Substitutions in a minibinder against a bacterial phosphatase domain

The target is a tyrosine specific protein phosphatases domain-containing protein from Gammaproteobacteria: MPKPSSEWLKEDIHYLSSLGITKVVSLLEFREACELGLENEERELQHHGIEYQNFPIQDRGLPNLTLFAELVDALYEEIQRGHNLAIHCRAGIGRTGMLASCILIKDQYDPQTAIDMVSAARGVGIPDTQEQYELICNYGE

The starting binder is an 88-residue minibinder: QYHYHTDDRETVRLFRPAVADVRRRARRLGPLSPELRFALTDVLSIYDAVERGVRRGAAESTRLRYYDNFLAALGRLEAALDAAARAP

Modelled complex:
């Protein structure tokens, strides 16, 4: 998804709670989160009993592949236990698209099917860059 | 239908008034439903990505995807604004 609004942060987080979201994963870097007015996101989520995890990835960039694979495996396991995750970066397309697609690949979807599923759910084509697309296509090889 | 060119400054110039228009329409409705808040935030976030991509010299294929993504998000927001305007 796109980042929560800084203007409606409390309302947006209340809405996520009403949807049954149990964990939010932010892919924003610390300075990026501050620039976007989201420095209080973790506190607001905790107020609603929603778990917060930050895994910073440079905007339009790639993660460390080993750490990213560990994240995908951990999040996949949490989903299998019944957690409802919301994943965001700045626009919810590039970095978010990578992570969501790789979680689907962990669930046995081929890369292009995973990309198509995430794109359909997001309502726009994902990810942002060719390098991000290639990461998805090569995931698990 | 919007037609965009490889001239990215001209494309951003065409998108800017559309953003201003949907912001104005949202203000006229008063308090927004959660769905409208996320749809509006969606458009604003993708417009920010368009501007940042142009400013940073992102690859052409990346910029064209941003333009398509912006137009898709804008279309959804406009439909939601139209529906909300009929609801009172």
């Amino acid at each position: 998804m796109p980042k929560p609004s800084s203007e409606w942060l409390k309302e947006d987080i209340h809405y996520l709670s009403s949807l049954g979201i149990t964990k939010v994963v932010s892919l924003l870097e610390f300075r990026e989160a501050c620039e976007l007015g989201l420095e209080n996101e973790e506190r607001e989520l905790q107020h609603h009993g929603i778990e917060y995890q930050n895994f910073p990835i440079q905007d339009r960039g790639l993660p460390n592949l080993t750490l990213f694979a560990e994240l995908v495996d951990a999040l996949y396991e949490e989903i299998q236990r019944g957690h409802n995750l919301a994943i965001h970066c700045r626009a919810g397309i590039g970095r978010t698209g990578m992570l969501a697609s790789c979680i689907l690949i962990k669930d046995q979807y081929d890369p292009q099917t995973a990309i198509d599923m995430v794109s359909a759910a997001r309502g726009v084509g994902i990810p942002d860059t060719q390098e991000q697309y290639e990461l998805i296509c090569n995931y698990g090889e | 239908q919007y037609h965009y060119h490889t001239d990215d400054r001209e494309t951003v110039r065409l998108f800017r008034p559309a953003v201003a228009d949907v912001r104005r329409r949202a203000r006229r409705l008063g308090p927004l439903s959660p769905e409208l808040r996320f749809a509006l935030t969606d458009v604003l976030s993708i417009y920010d990505a368009v501007e940042r991509g142009v400013r940073r010299g992102a690859a052409e294929s990346t910029r064209l995807r941003y333009y398509d993504n912006f137009l898709a998000a804008l279309g959804r927001l406009e439909a939601a604004l139209d529906a909300a305007a009929r609801a009172p």

The site combines the target's helical residues Trp8, Asp12, Tyr15 and Arg122 or their adjoining loop with loops carrying Asp59, Arg60, Arg90, Ala91, Ile93 and the stretch from Gly123 to Thr129. The binder meets it mainly through helices 2 and 3. All structures and outcomes here are computed rather than measured, so real binding may differ. Every substitution is in the binder, and each mutant is built on and compared with the running best, initially the starting binder.

What do Ala58Val and Ala73Val do together?

Result: The pair is predicted to improve binding and is carried forward. In a binder loop, Ala58 only grazes target Arg60, whereas Val58 rests against it. On helix 3, Ala73 has no lasting partner, while Val73 just reaches target Val124. The larger side chains may fill gaps, though neither is tested alone.

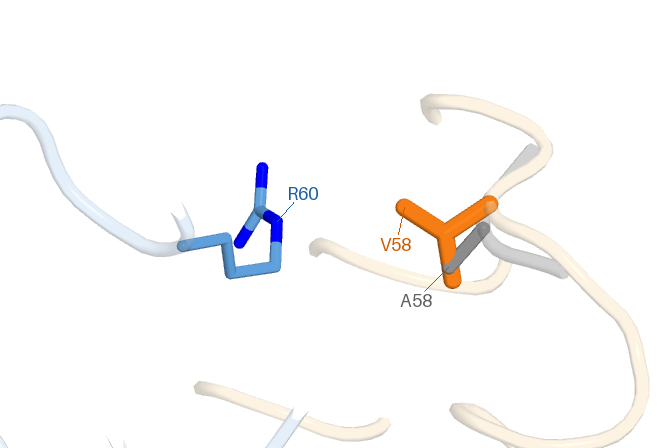
Ala58Val beside target Arg60, with the old side chain in gray, the new one in orange and the target in blue. Each close-up shows one of several predicted models, with close polar atoms joined by dashes; the text counts only contacts that most of the models share.

How does a mutant with Asp42His and Tyr47Phe, both on helix 2, fare?

Result: It is predicted to bind far more weakly, and the running best stands. Binder Asp42 forms a salt bridge with target Arg122, which a mostly neutral histidine would struggle to replace. Binder Tyr47 makes no regular contact. The lost charge is a plausible cause, but the mutant cannot be placed reliably on the target.

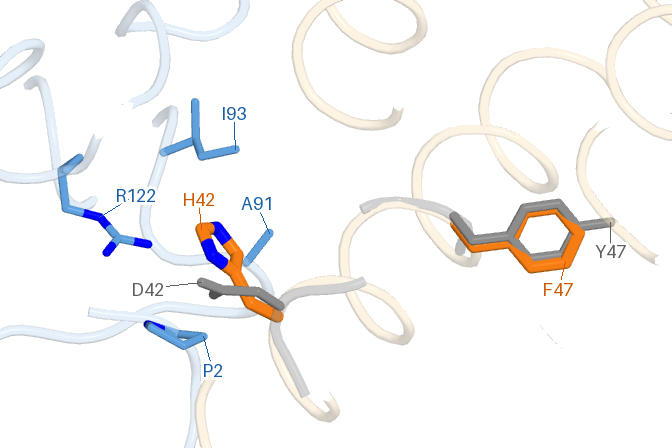
Asp42His and Tyr47Phe with target Pro2, Ala91, Ile93 and Arg122.

What follows from Leu40Phe, Arg52Ile and Arg65Tyr?

Result: These are predicted to be severely damaging and are dropped. On helix 2, Leu40 lies against target Trp8, and Arg52 pairs with target Asp59 while leaning on target Arg90. On helix 3, Arg65 hydrogen-bonds to the backbone of target Asp128. The new contacts are uncertain, although isoleucine has no charge with which to keep the salt bridge.

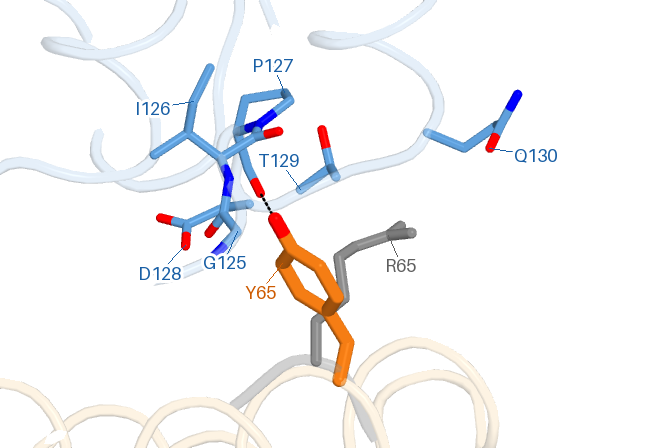
Arg65Tyr with the target stretch from Gly125 to Gln130.

And if Arg65Tyr comes with Glu35Met instead?

Result: This pair is predicted to impair binding, so it is set aside. Glu35 on helix 2 only brushes target Tyr15, and binder Arg65 holds the backbone of target Asp128. No dependable arrangement emerges for the mutant. A rigid ring may fit poorly at position 65, but both mutants carrying it have other changes.

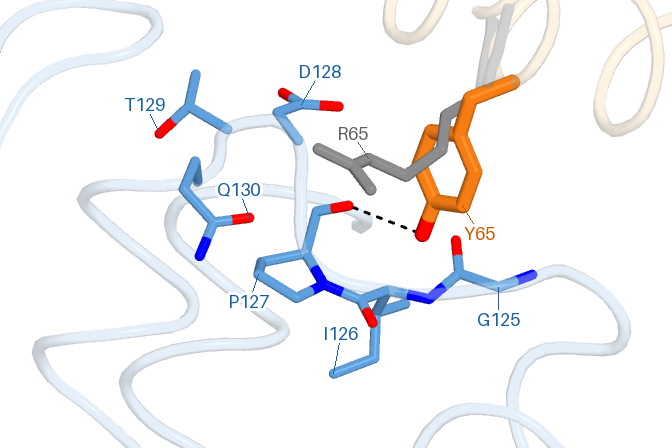
Arg65Tyr near target Gly125, Pro127 and Asp128.

What is the effect of Pro34Ile and Thr41Ser on helix 2?

Result: Much weaker binding is predicted, and neither is kept. Binder Pro34 sits against target Tyr15, while binder Thr41 skims target Pro2, Lys3 and Ser5. Proline often suits both the start of a helix and an aromatic neighbour, so its loss may matter. The mutant's placement is too doubtful to confirm this.

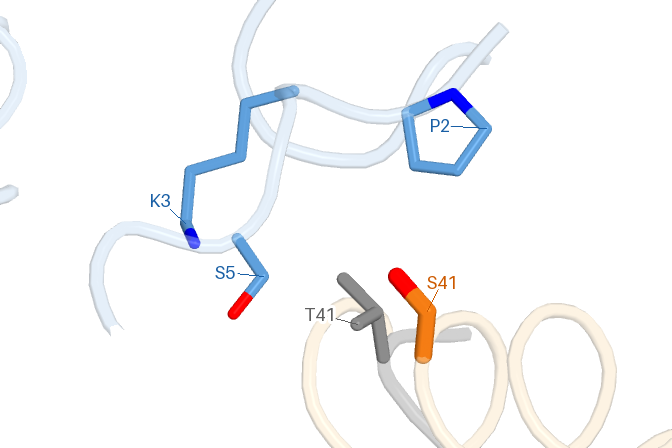
Thr41Ser with target Pro2, Lys3 and Ser5.

How do Ile46Met and Thr62Ile compare with the running best?

Result: They are predicted to be damaging and are left behind. On helix 2, Met46 meets target Ile93 just as Ile46 does. On helix 3, Thr62 hydrogen-bonds to the backbone of target Asp128, whereas Ile62 has no hydroxyl and merely grazes target Arg60. Binder Asn69 also loses its bond to the backbone of target Gly125. A looser hold on this target loop is the likeliest explanation.

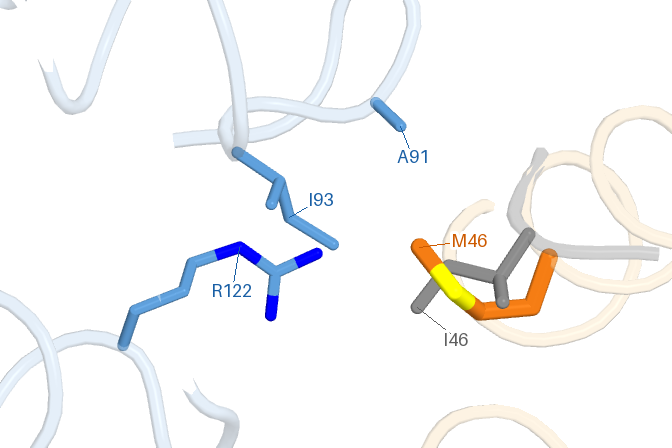
Ile46Met with target Ala91, Ile93 and Arg122.

What happens with Arg52His, Arg65Leu and Arg76Tyr?

Result: The mutant is predicted to bind much more weakly, leaving the running best unchanged. Binder Arg52 pairs with target Asp59, while Arg65 and Arg76 on helix 3 bond to the target backbone at Asp128 and Gly123, respectively. None of the replacements offers arginine's long, charged reach. Without a trustworthy model of the complex, the cost cannot be assigned to any one of them.

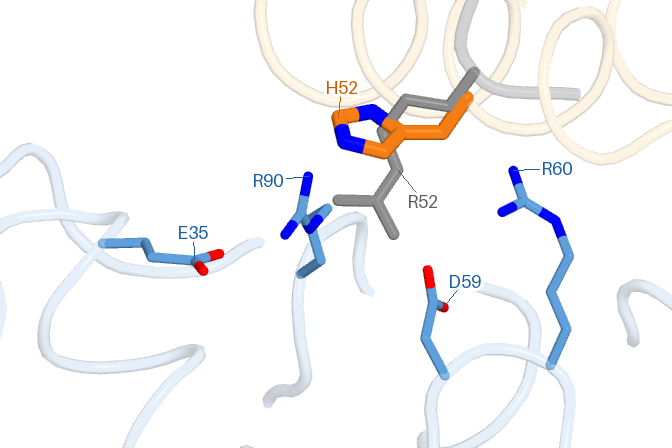
Arg52His with target Glu35, Asp59, Arg60 and Arg90.

What about Val58Ala combined with Arg65Leu?

Result: The combination is predicted to be advantageous and becomes the running best, which now differs from the start by Arg65Leu and Ala73Val. Binder Leu65 trades arginine's backbone hydrogen bond for packing against target Gly125 and Asp128, and neighbouring Tyr66 gains a hydrogen bond to that aspartate. Binder Ala58 returns to slight contact with target Arg60. A compact nonpolar side chain may seat helix 3 better on the loop, which suggests that the previous mutant's trouble lies with its other substitutions.

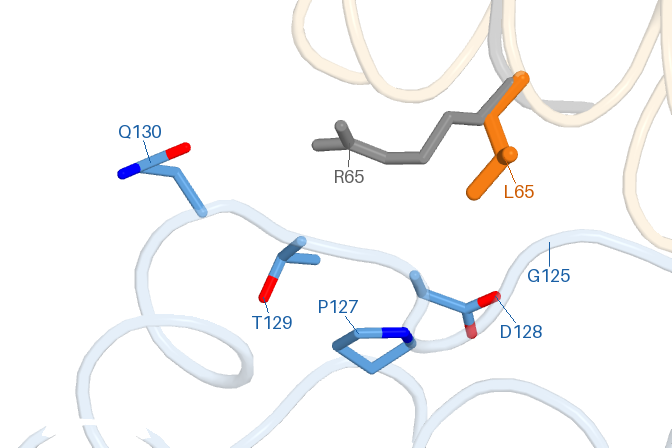
Arg65Leu with target Gly125, Pro127, Asp128 and Thr129.

How does helix 2 respond to Arg37Ile, Thr41Ser and Asp42Tyr?

Result: They are predicted to impair binding greatly and are discarded. Binder Arg37 lies against target Trp8 and Glu11, bonds to the latter's backbone and forms a salt bridge with target Asp12. Binder Thr41 touches target Pro2, and binder Asp42 pairs with target Arg122. The mutant finds no convincing position, perhaps because the charges behind those bridges are gone.

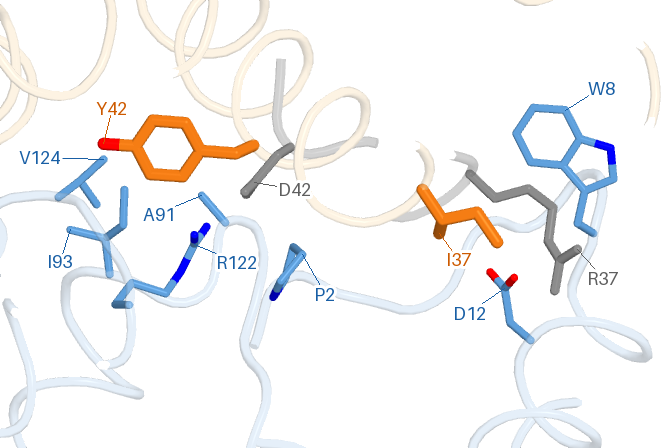
Arg37Ile and Asp42Tyr, overlaid on the earlier design's pose, with target Trp8, Asp12 and Arg122.

What do Phe38Tyr and Leu40Ser bring?

Result: Weaker binding is predicted, so the running best remains. On helix 2, Tyr38 keeps phenylalanine's contacts with target Asp12 and Tyr15 and adds target Met1. Ser40, however, gives up leucine's contact with target Trp8. Binder Leu32 also leaves that ring, although binder Pro31 moves against it. Small, polar serine is probably a poor cover for tryptophan.

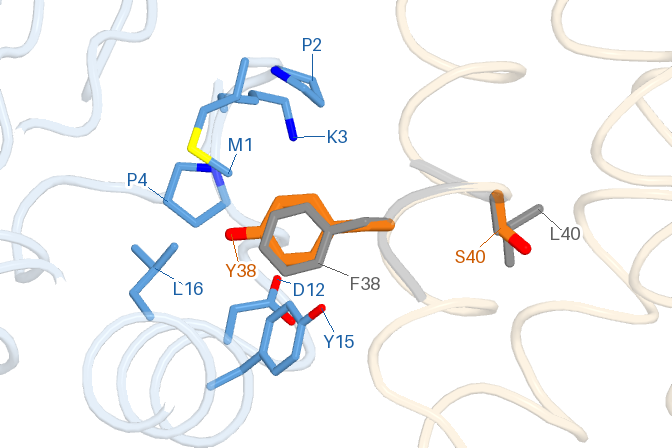
Phe38Tyr and Leu40Ser with target Met1, Pro2, Asp12 and Tyr15.

Where do Leu40Val and Tyr66Phe leave the binder?

Result: This mutant is predicted to bind more weakly and is not retained. Binder Val40 still reaches target Trp8. Phe66 on helix 3 lies against target Arg60 and Asp128 but cannot make tyrosine's hydrogen bond to the aspartate. A new bond from the backbone of binder Ala49 to target Arg60 apparently fails to offset the missing hydroxyl, the shorter side chain at 40, or both.

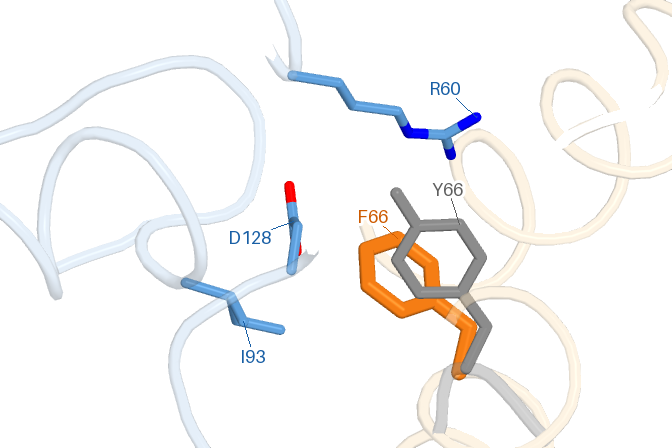
Tyr66Phe with target Arg60, Ile93 and Asp128.

What comes of Ser45Asp with Leu65Arg?

Result: The pair is predicted to be highly damaging and is dropped. On helix 2, Asp45 keeps serine's contact with target Ala91 and adds a salt bridge to target Lys3. Binder Arg65 replaces leucine's packing with a bond to the backbone of target Pro127. Binder Thr62 and Tyr66 both lose their bonds to target Asp128, the tyrosine turning to target Arg60. This disturbance of helix 3 seems to outweigh the new bridge.

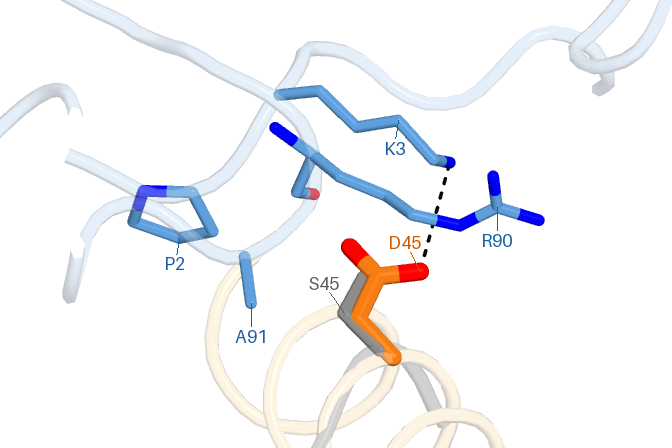
Ser45Asp with target Pro2, Lys3, Arg90 and Ala91.

How do Arg52Tyr and Val73Ala affect the design?

Result: They are predicted to impair binding sharply, and the running best holds. The mutant's contacts cannot be read with confidence. Binder Val73 has only a glancing contact with target Val124, so removing the salt bridge from binder Arg52 to target Asp59 is the stronger suspect, even though that arginine sits near the positive charge of target Arg90.

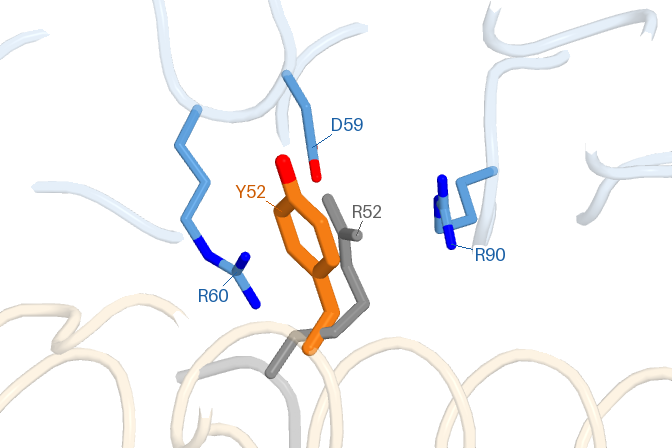
Arg52Tyr with target Asp59, Arg60 and Arg90.

What happens when His5Phe, Ser45Asp and Arg56Asp are combined?

Result: The mutant is predicted to bind more tightly, and all three enter the running best. Binder Asp45 again adds a salt bridge with target Lys3 while staying against target Ala91. Further along helix 2, Asp56 forms a salt bridge with target Arg60, which Arg56 only brushes. Position 5, on helix 1, has no steady target contact before or after. Better charge matching probably explains the gain, though no substitution is isolated. Asp45 is at least compatible with improvement, which points to Leu65Arg in its earlier pairing.

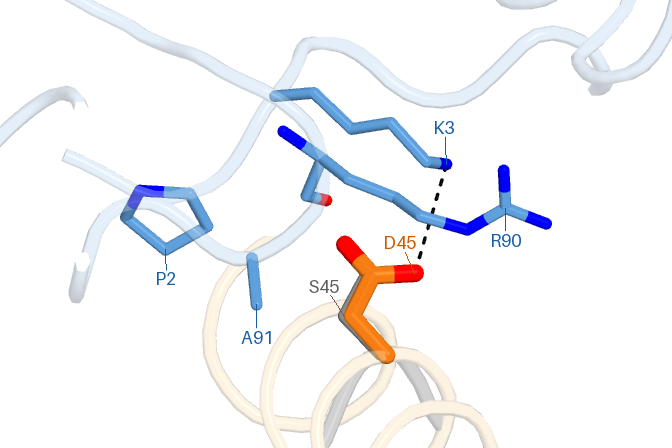
Ser45Asp among target Pro2, Lys3, Arg90 and Ala91.

How does a mutant carrying Phe38Tyr, Arg52Tyr and Asn69Ile perform?

Result: Far weaker binding is predicted, and it is set aside. Binder Phe38 nestles against target Pro2, Asp12 and Tyr15, and binder Arg52 pairs with target Asp59. Asn69 on helix 3 touches target Val124 and bonds to the backbone of target Gly125. The mutant's arrangement is unresolved, but the side chains of Tyr52 and Ile69 cannot reproduce those polar links, which may account for the loss.

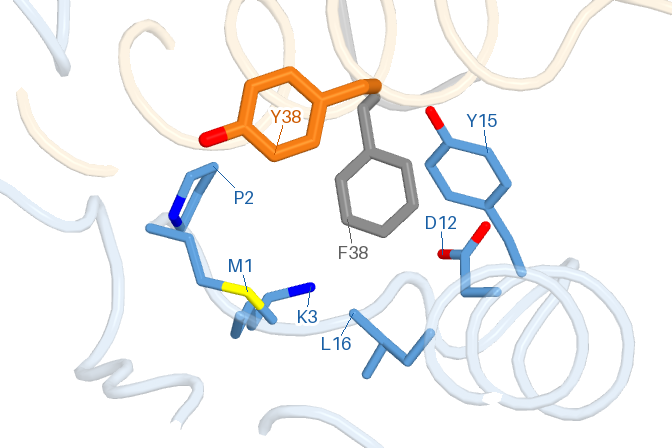
Phe38Tyr with target Pro2, Asp12, Tyr15 and Leu16.

What do Pro34Ala, Leu40Glu and Asp42Ala do?

Result: They are predicted to be very damaging and are not adopted. Binder Ala34 still meets target Tyr15, but Glu40 loses leucine's contact with target Trp8, and Ala42 loses aspartate's contacts with target Pro2 and Arg122. Nearby, binder Leu32 leaves target Trp8, and hydrogen bonds vanish from binder Glu35 to target Tyr15 and from binder Arg37 to the target Glu11 backbone. This whole end of helix 2 appears to loosen.

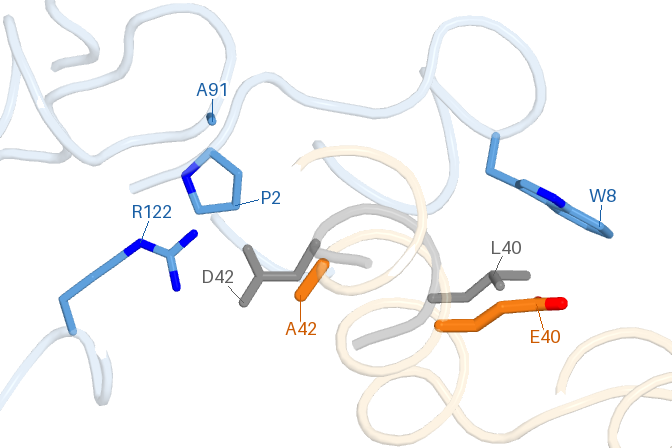
Asp42Ala and Leu40Glu with target Pro2, Trp8, Ala91 and Arg122.

The overall best carries His5Phe, Ser45Asp, Arg56Asp, Arg65Leu and Ala73Val. Its interface is confidently modelled, and it is predicted to bind far more tightly than the start. Its sequence is: QYHYFTDDRETVRLFRPAVADVRRRARRLGPLSPELRFALTDVLDIYDAVERGVRDGAAESTRLLYYDNFLAVLGRLEAALDAAARAP

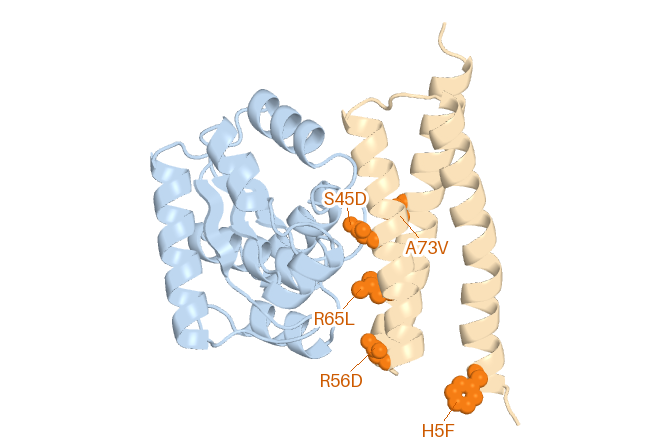
The whole final complex, with the target in pale blue, the binder in pale orange and side chains that differ from the start as orange spheres.

For this target, the predictions favor a binder whose helix 2 answers charge with opposite charge. Binder Arg37 and Arg52 face target Asp12 and Asp59, while aspartates at binder positions 42, 45, 48 and 56 face target Arg122, Lys3, Arg90 and Arg60, respectively. Nonpolar packing supports these pairs, with binder Leu32 and Leu40 on target Trp8, binder Pro34 and Phe38 on target Tyr15, and binder Ile46 on target Ile93. On helix 3, they favor leucine at 65, with Thr62, Tyr66, Asn69 and Arg76 supplying hydrogen bonds to the target loop from Gly123 to Asp128.

The predictions weigh against removing the charge at binder position 42 or 52, replacing Leu40, placing tyrosine or arginine at 65, or losing the hydroxyl at 62 or 66. Because every mutant combines substitutions, these preferences for individual positions remain inferences.